The binder covers a patch of a bacterial protein-tyrosine-phosphatase that is built mostly from loops, where aromatic side chains lie among acidic ones and helices contribute at the edges. The binder is a helical miniprotein of 92 residues. Every structure here is computed, and every effect comes from comparing predicted interfaces rather than from measurement.

Target sequence: MSQPSVLFVCLGNICRSPLAEAALRARAWEAGVAVTVDSAGTGDWHVGRPPDPRAQAVALANGLDISGYRARQVAAEDFARFGHIFALDPQNLKDLRRIQPARAVAEVGLLMDIVPGRKGTAVIDPYYGDEQDFEQAWADVSSAAEQIVRRFLR

Starting binder sequence: QLPPFASRQEGLDDLQYHRGFSKSYYGRRGRKPLRIFMRIILRVLAGELRTAREIRRPYREFDRVARRAFPDDREKARHMRKALLELIRRAL

Predicted complex (target, then binder):
Amino acid sequence: MSQPSVLFVCLGNICRSPLAEAALRARAWEAGVAVTVDSAGTGDWHVGRPPDPRAQAVALANGLDISGYRARQVAAEDFARFGHIFALDPQNLKDLRRIQPARAVAEVGLLMDIVPGRKGTAVIDPYYGDEQDFEQAWADVSSAAEQIVRRFLR
Amino acid sequence: QLPPFASRQEGLDDLQYHRGFSKSYYGRRGRKPLRIFMRIILRVLAGELRTAREIRRPYREFDRVARRAFPDDREKARHMRKALLELIRRAL
């Protein structure tokens, strides 16, 4: 059986999807399960940049150093490289569907669909918000990471 | 608080990010006020709007249009207004 592989996709790959990547990597490590995890953005404006300082602060407050992560844009080959691709919000999902190759093996879906009571909802983009918005994004992606480990990695 | 933009290009990149953000957060109702929002920031970045006095009239038009776009959601109108003021601050 091949190792599970998960890609998180948001708009810029500097706030939400790096936090989702870190959360899943940490939860999988704690559960003793192997997973390939990455993140990407639908836009290209932040390519090459580290995560937003506020996202880094929230991750660090939770014991995770993401300062070495670098933003990248999602590409067609990602749909062959990853078994699961999770969009952080419905607009991200629409953008993914538009570039998805006809023969993609990846299961593409909305991240919060896997969290009980959250189907159809977004991890709201905190970029133009405050500390509470970043904490909420962390809480959302943490909940999703727990469900991913429970449902896909055990 | 985020720092002032380090360059005109950084400001342009952030503005394009805000366009993408708007699709998700403000939706279709945000299209008209977003158009005015974009014009204001572009003019500030170009040096055409430099002072509070020069920004006041375009800002009042933005505010009126934003309030009409979100008549039942004062939080969204307030959020867009705060984002505009923050981007102006960073661009000046």

On the target, the patch comprises loop residues Leu11, Gly12, Trp45, His46, Asp52, Asp89, Ile124, Asp125, Tyr127 and Tyr128, along with helical Arg54 and Gln91. Each variant makes an edit to the binder and is compared with the template, the best design up to that point.

## A83I

Problem: Binder Ala83, in helix 4, rests against target Tyr128. True or false: with A83I, the binder is predicted to bind less well than the template.

Solution: False; it is predicted to bind better, and A83I joins the template. Ile83 still meets Tyr128, although binder Leu87 loses touch with that ring. The larger hydrophobic side chain probably fills the space beside the tyrosine more fully.

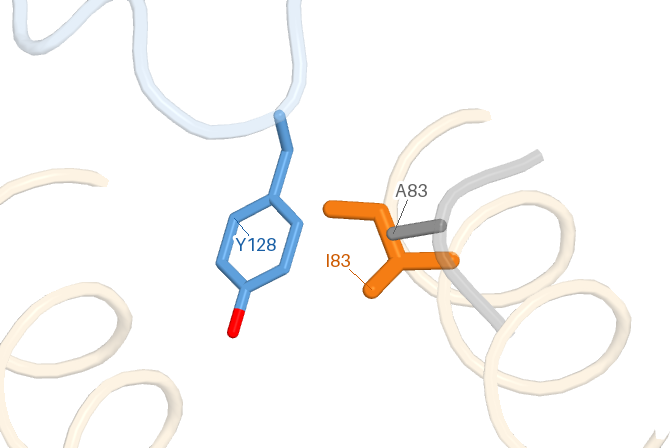
A83I beside target Tyr128, with the old side chain gray, the new one orange and target residues blue, as in all the close-ups. Only one of the repeated predictions is pictured each time, with dashes for its possible hydrogen bonds; the description keeps to bonds found in a majority of the models.

## I83L

Problem: Binder Ile83 lies against target Tyr128. How does the I83L variant stack up against the template on predicted binding?

Solution: Behind it, so isoleucine stays. Leucine reaches the same ring, and the contacts do not explain the gap. The two are isomers, so the position of the branch may decide the fit.

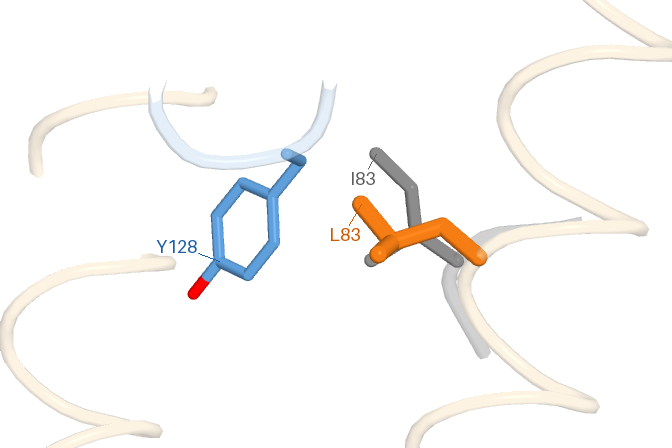
I83L beside target Tyr128.

## Y17E

Problem: Binder Tyr17, in helix 1, nestles among target Leu11, Trp45, His46, Asp125, Tyr127 and Tyr128, and hydrogen-bonds to Asp125. Is the Y17E variant likely to gain or lose predicted affinity?

Solution: Likely to lose a great deal. The model cannot place this variant with confidence, so its contacts are unknown. Glutamate presumably fails to fill an aromatic pocket and brings negative charge near Asp125.

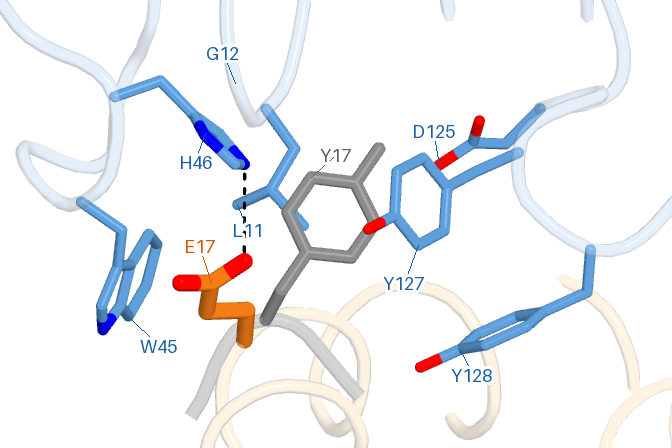
Y17E with target Leu11, Gly12, Trp45, His46, Asp125, Tyr127 and Tyr128.

## K23L

Problem: Binder Lys23, in helix 1, leans on target Gln91. Judge the K23L variant: does predicted binding drop?

Solution: No, it holds about steady, and the template keeps lysine. Leucine also touches Gln91, which suggests that this contact needs no positive charge.

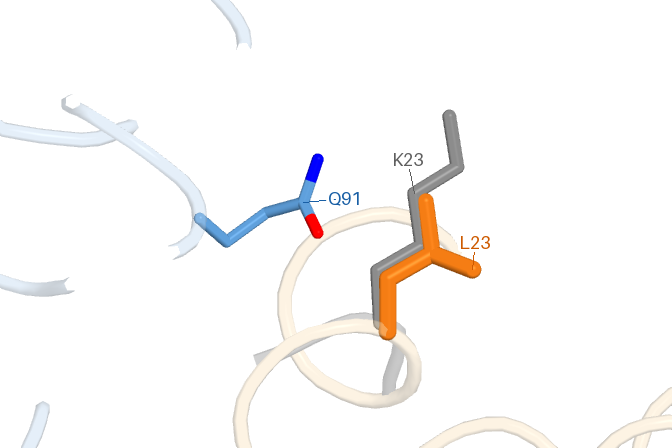
K23L beside target Gln91.

## L2R

Problem: Binder Leu2 sits in a loop and has no consistent target contact in the current template. Determine whether predicted binding rises after L2R.

Solution: Yes, it rises, and L2R is carried forward. Arg2 lies against target Tyr127 but also comes near the like-charged target Arg54. Arginine pairs well with aromatic rings, which may outweigh the repulsion, though the contacts leave the cause uncertain.

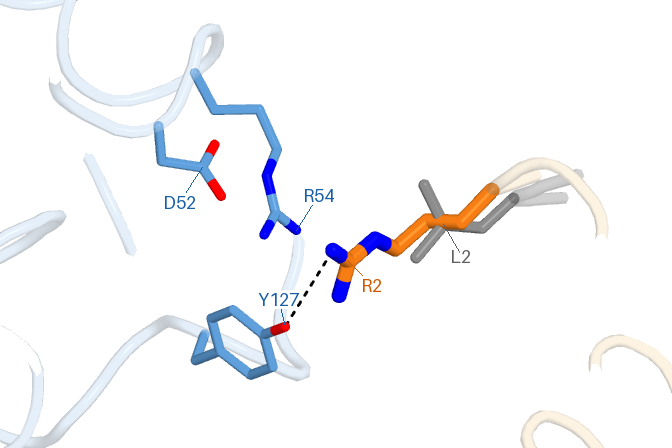
L2R with target Asp52, Arg54 and Tyr127.

## H18R

Problem: Binder His18, in helix 1, presses on target Tyr128 and shares a backbone hydrogen bond with it. Does H18R weaken or strengthen the predicted grip?

Solution: It weakens it greatly, and histidine stays. No reliable bound arrangement emerges. A long, flexible, charged side chain may be a poor substitute for a compact ring against this tyrosine.

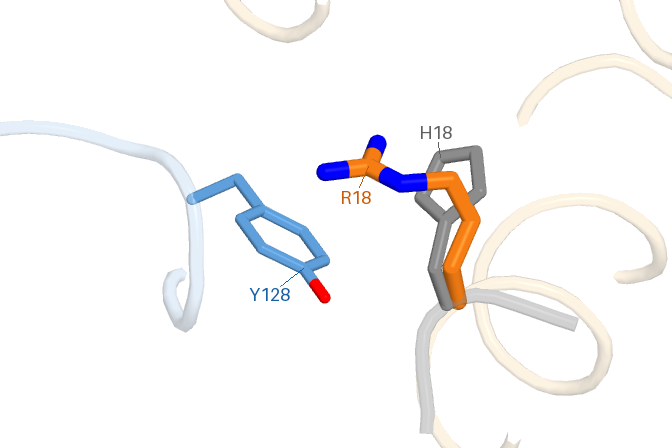
H18R beside target Tyr128.

## Y17D

Problem: Binder Tyr17 occupies the pocket lined by target Trp45, His46 and their neighbours, hydrogen-bonded to Asp125. True or false: with Y17D, the binder is expected to bind less well than the template.

Solution: True, and by a wide margin. As with glutamate, the model finds no placement it trusts. Aspartate is shorter still, so it probably leaves the pocket empty while offering target Asp125 an unwelcome charge.

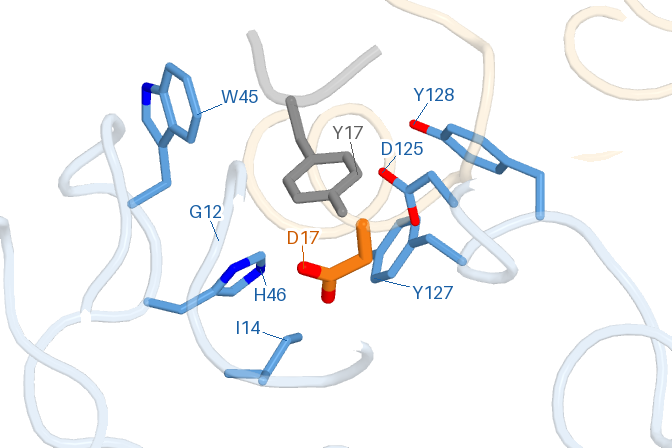
Y17D, laid onto the template's pose, with target Gly12, Ile14, Trp45, His46, Asp125, Tyr127 and Tyr128.

## S24N

Problem: Binder Ser24, in helix 1, hydrogen-bonds to target Asp89. How does the S24N variant compare with the template on computed binding?

Solution: It falls behind, and serine stays. Asn24 touches target Asp89 and Gln91 without making the hydrogen bond, and binder Tyr25 parts from target Ile124. The site seems to suit a small hydroxyl, with extra bulk disturbing the neighbouring contact.

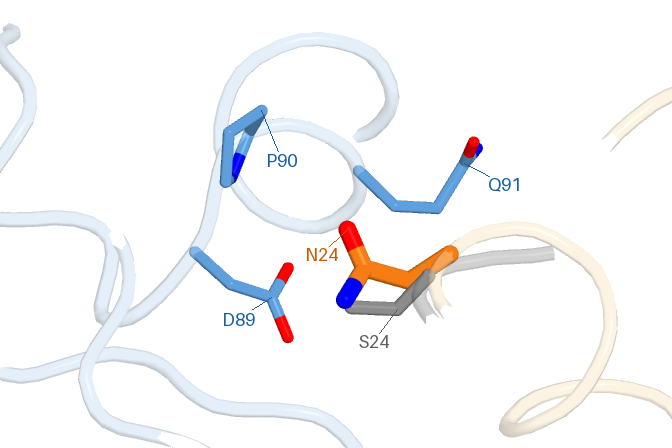
S24N with target Asp89, Pro90 and Gln91.

## Y17F

Problem: Binder Tyr17 sets its ring in the target's aromatic pocket and hydrogen-bonds to target Asp125. Assess whether Y17F is likely to gain or lose predicted affinity.

Solution: Likely to lose heavily, so tyrosine remains. Phe17 still meets target Leu11, Trp45, His46, Tyr127 and Tyr128, but all contact with Asp125 is gone. Since only the hydroxyl is removed, its hydrogen bond appears crucial: an enclosed carboxylate is costly to leave without a partner.

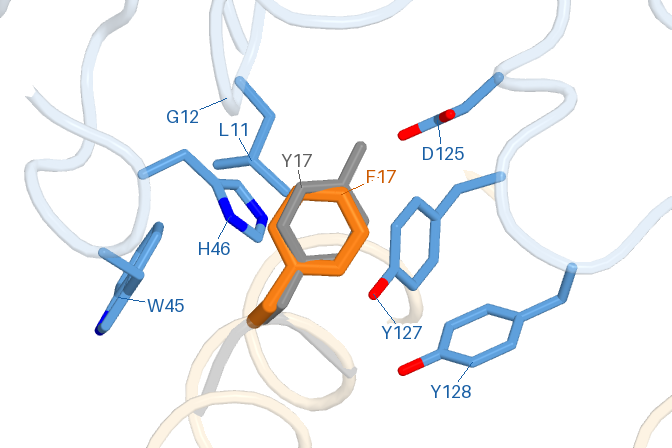
Y17F with target Leu11, Gly12, Trp45, His46, Asp125, Tyr127 and Tyr128.

## H18F

Problem: Binder His18 has both a packing contact and a backbone hydrogen bond with target Tyr128. Judge the H18F variant: does modelled binding drop?

Solution: No, it climbs, and H18F enters the template. Phe18 keeps the same contacts, so they alone do not explain the gain. A larger, less polar ring probably covers Tyr128 better and sheds water more easily, which also fits the poor result with arginine.

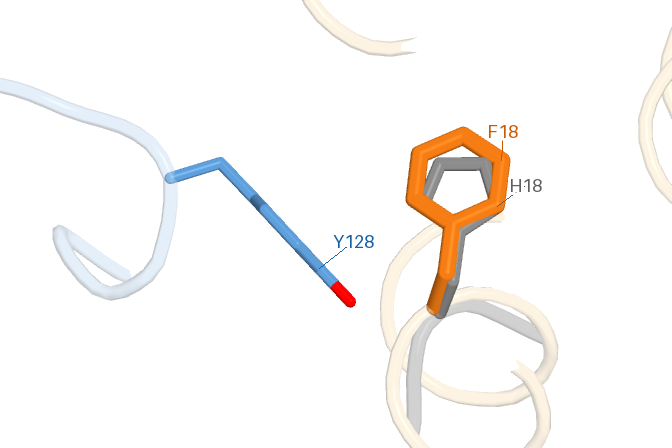
H18F beside target Tyr128.

## K23M

Problem: Binder Lys23 rests on target Gln91. Does predicted binding rise after K23M?

Solution: No, it stays essentially flat, and the edit is not kept. Methionine preserves the Gln91 contact, as leucine does. A stretch of aliphatic chain seems to be enough here.

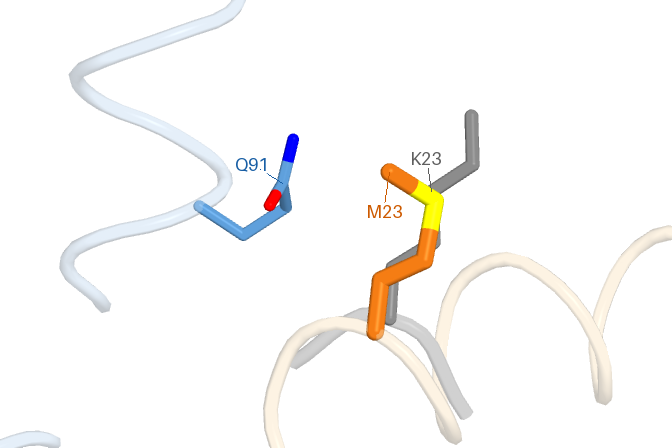
K23M beside target Gln91.

## F21Y

Problem: Binder Phe21, in helix 1, lies against target Asp125 and Tyr128. Would you expect F21Y to weaken or strengthen the binder's grip?

Solution: Neither; the predicted grip is essentially unchanged, and phenylalanine stays. Tyr21 touches the same residues and gains no hydrogen bond to the target. The ring evidently does the work, and the added hydroxyl is merely tolerated.

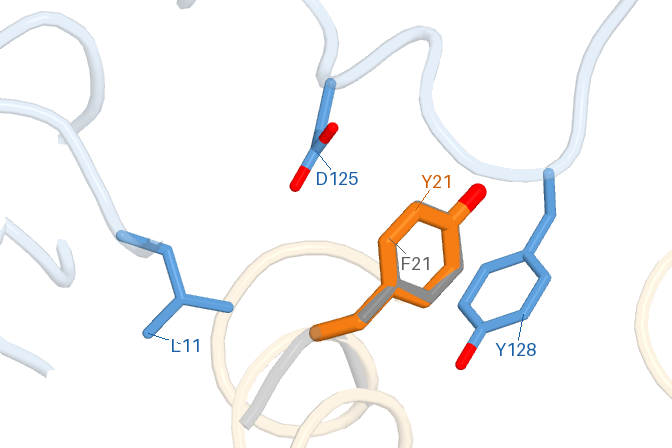
F21Y with target Leu11, Asp125 and Tyr128.

## D14Y

Problem: Binder Asp14, in helix 1, hydrogen-bonds to target Tyr127 and Tyr128, packs against Tyr127 and has a backbone hydrogen bond with Tyr128. True or false: D14Y lowers predicted binding relative to the template.

Solution: True, it is far lower. Tyr14 touches both tyrosines and retains the backbone bond, but the side-chain hydrogen bonds vanish. The binder also shifts, and its Ser24 loses the bond to target Asp89. Ring packing apparently cannot replace a small acceptor that holds the helix in position.

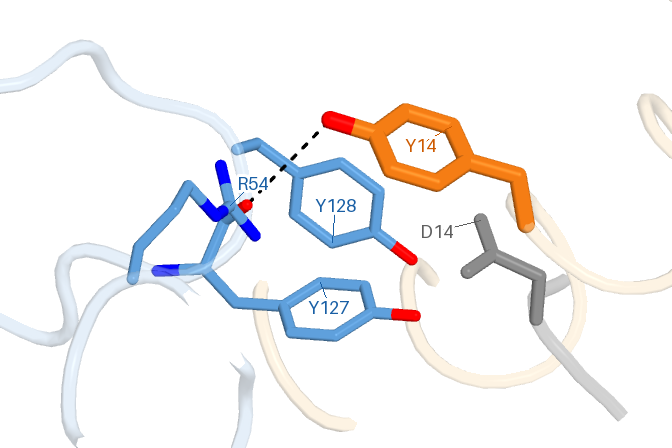
D14Y with target Arg54, Tyr127 and Tyr128.

## G20R

Problem: Binder Gly20, in helix 1, only grazes target Leu11. Where does the G20R variant stand against the template on predicted binding?

Solution: Behind it, so glycine stays. Arg20 reaches target Leu11 and Trp45 and forms a salt bridge with target Asp95, yet binder Tyr17 no longer packs against target Asp125. The added bulk may unsettle Tyr17, costing more than the new contacts return.

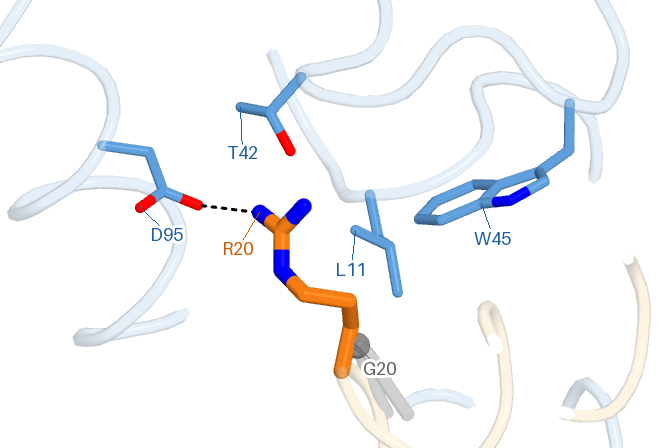
G20R with target Leu11, Thr42, Trp45 and Asp95.

## D14W

Problem: Binder Asp14 is hydrogen-bonded to target Tyr127 and Tyr128. Assess whether the D14W variant is likely to gain or lose computed affinity.

Solution: Likely to lose much of it, and aspartate remains. Trp14 lies against target His46 and Tyr127 with none of the old hydrogen bonds. Binder Tyr17 also loses its packing on target Asp125, and binder Phe18 its backbone bond with target Tyr128. As with tyrosine, a big ring here seems to disrupt contacts further along the helix.

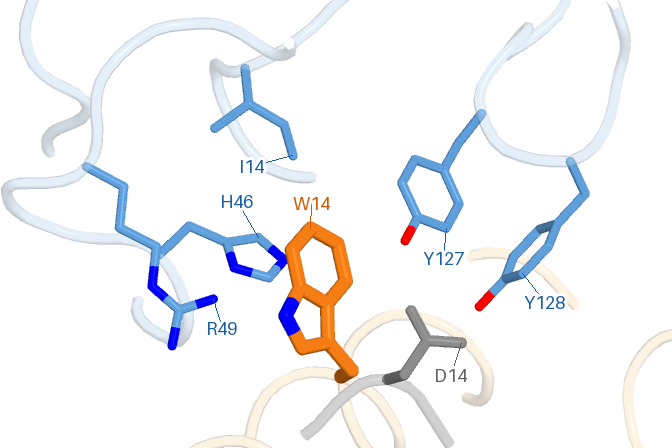
D14W with target Ile14, His46, Arg49, Tyr127 and Tyr128.

## S24R

Problem: Binder Ser24 offers a hydrogen bond to target Asp89. Judge the S24R variant: does predicted binding drop?

Solution: Yes, steeply, so the edit is dropped. Arg24 touches target Gln91 and Asp89, forming a salt bridge with the latter. Further salt bridges link binder Arg2 to target Asp52 and binder Asp13 to target Arg49. However, binder Tyr25 leaves target Ile124, as it does with S24N. Crowding is the likely cause, and exposed salt bridges often repay little because water competes for the charges.

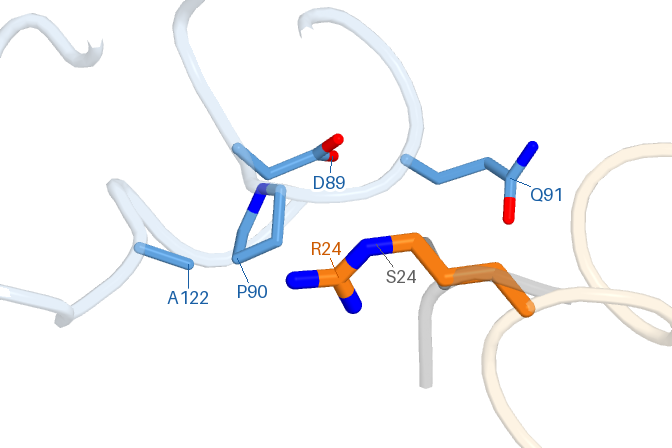
S24R with target Asp89, Pro90, Gln91 and Ala122.

## K23R

Problem: Binder Lys23 lies alongside target Gln91. Determine whether modelled binding rises after K23R.

Solution: No, it stays about level, and lysine is retained. Arg23 keeps the Gln91 contact and adds a salt bridge with target Asp95, but it also approaches target Arg98. Attraction and repulsion may cancel, or this position may simply matter little, as leucine and methionine suggest.

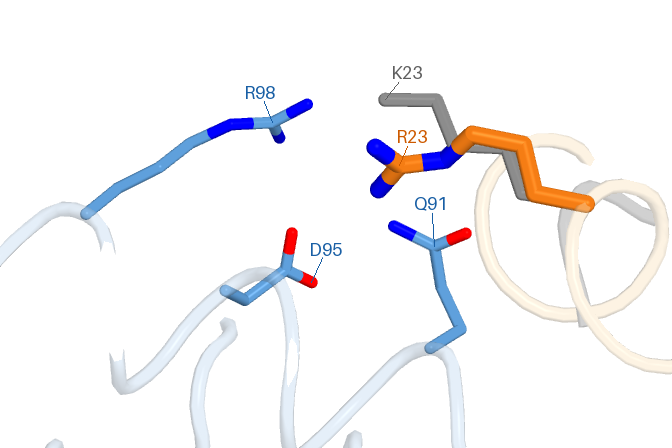
K23R with target Gln91, Asp95 and Arg98.

## What the target wants

The best design overall is L2R+H18F+A83I. It is predicted to bind far better than the starting binder, with a confidently modelled interface.

Final binder sequence: QRPPFASRQEGLDDLQYFRGFSKSYYGRRGRKPLRIFMRIILRVLAGELRTAREIRRPYREFDRVARRAFPDDREKARHMRKILLELIRRAL

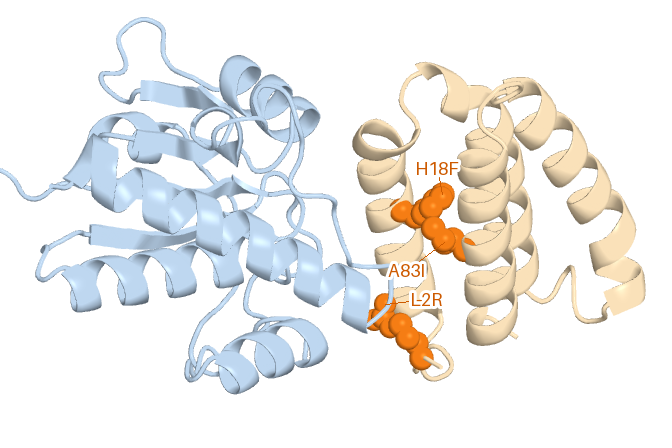
The whole final complex, with the target pale blue, the binder pale orange and the side chains that differ from the start as orange spheres.

The predictions favor an interface carried by helix 1. Binder position 17 needs tyrosine, with its ring in the aromatic pocket and its hydroxyl bonded to target Asp125. Position 14 does best with aspartate, bonded to target Tyr127 and Tyr128, and position 24 with a small serine, bonded to target Asp89.

Around target Tyr128, the predictions favor well-fitted hydrophobic side chains on the binder: phenylalanine at 18, phenylalanine or tyrosine at 21, and isoleucine rather than alanine or leucine at 83. Arginine helps at binder position 2, although its contact with target Tyr127 does not persist in the final model. Position 23 accepts lysine, arginine, leucine or methionine about equally.

The binder changes to avoid are acids or a missing hydroxyl at 17, large rings at 14, arginine at 18 or in place of Gly20, and bulkier side chains at 24. In these models, a new salt bridge does not make up for disturbing the close fit of helix 1.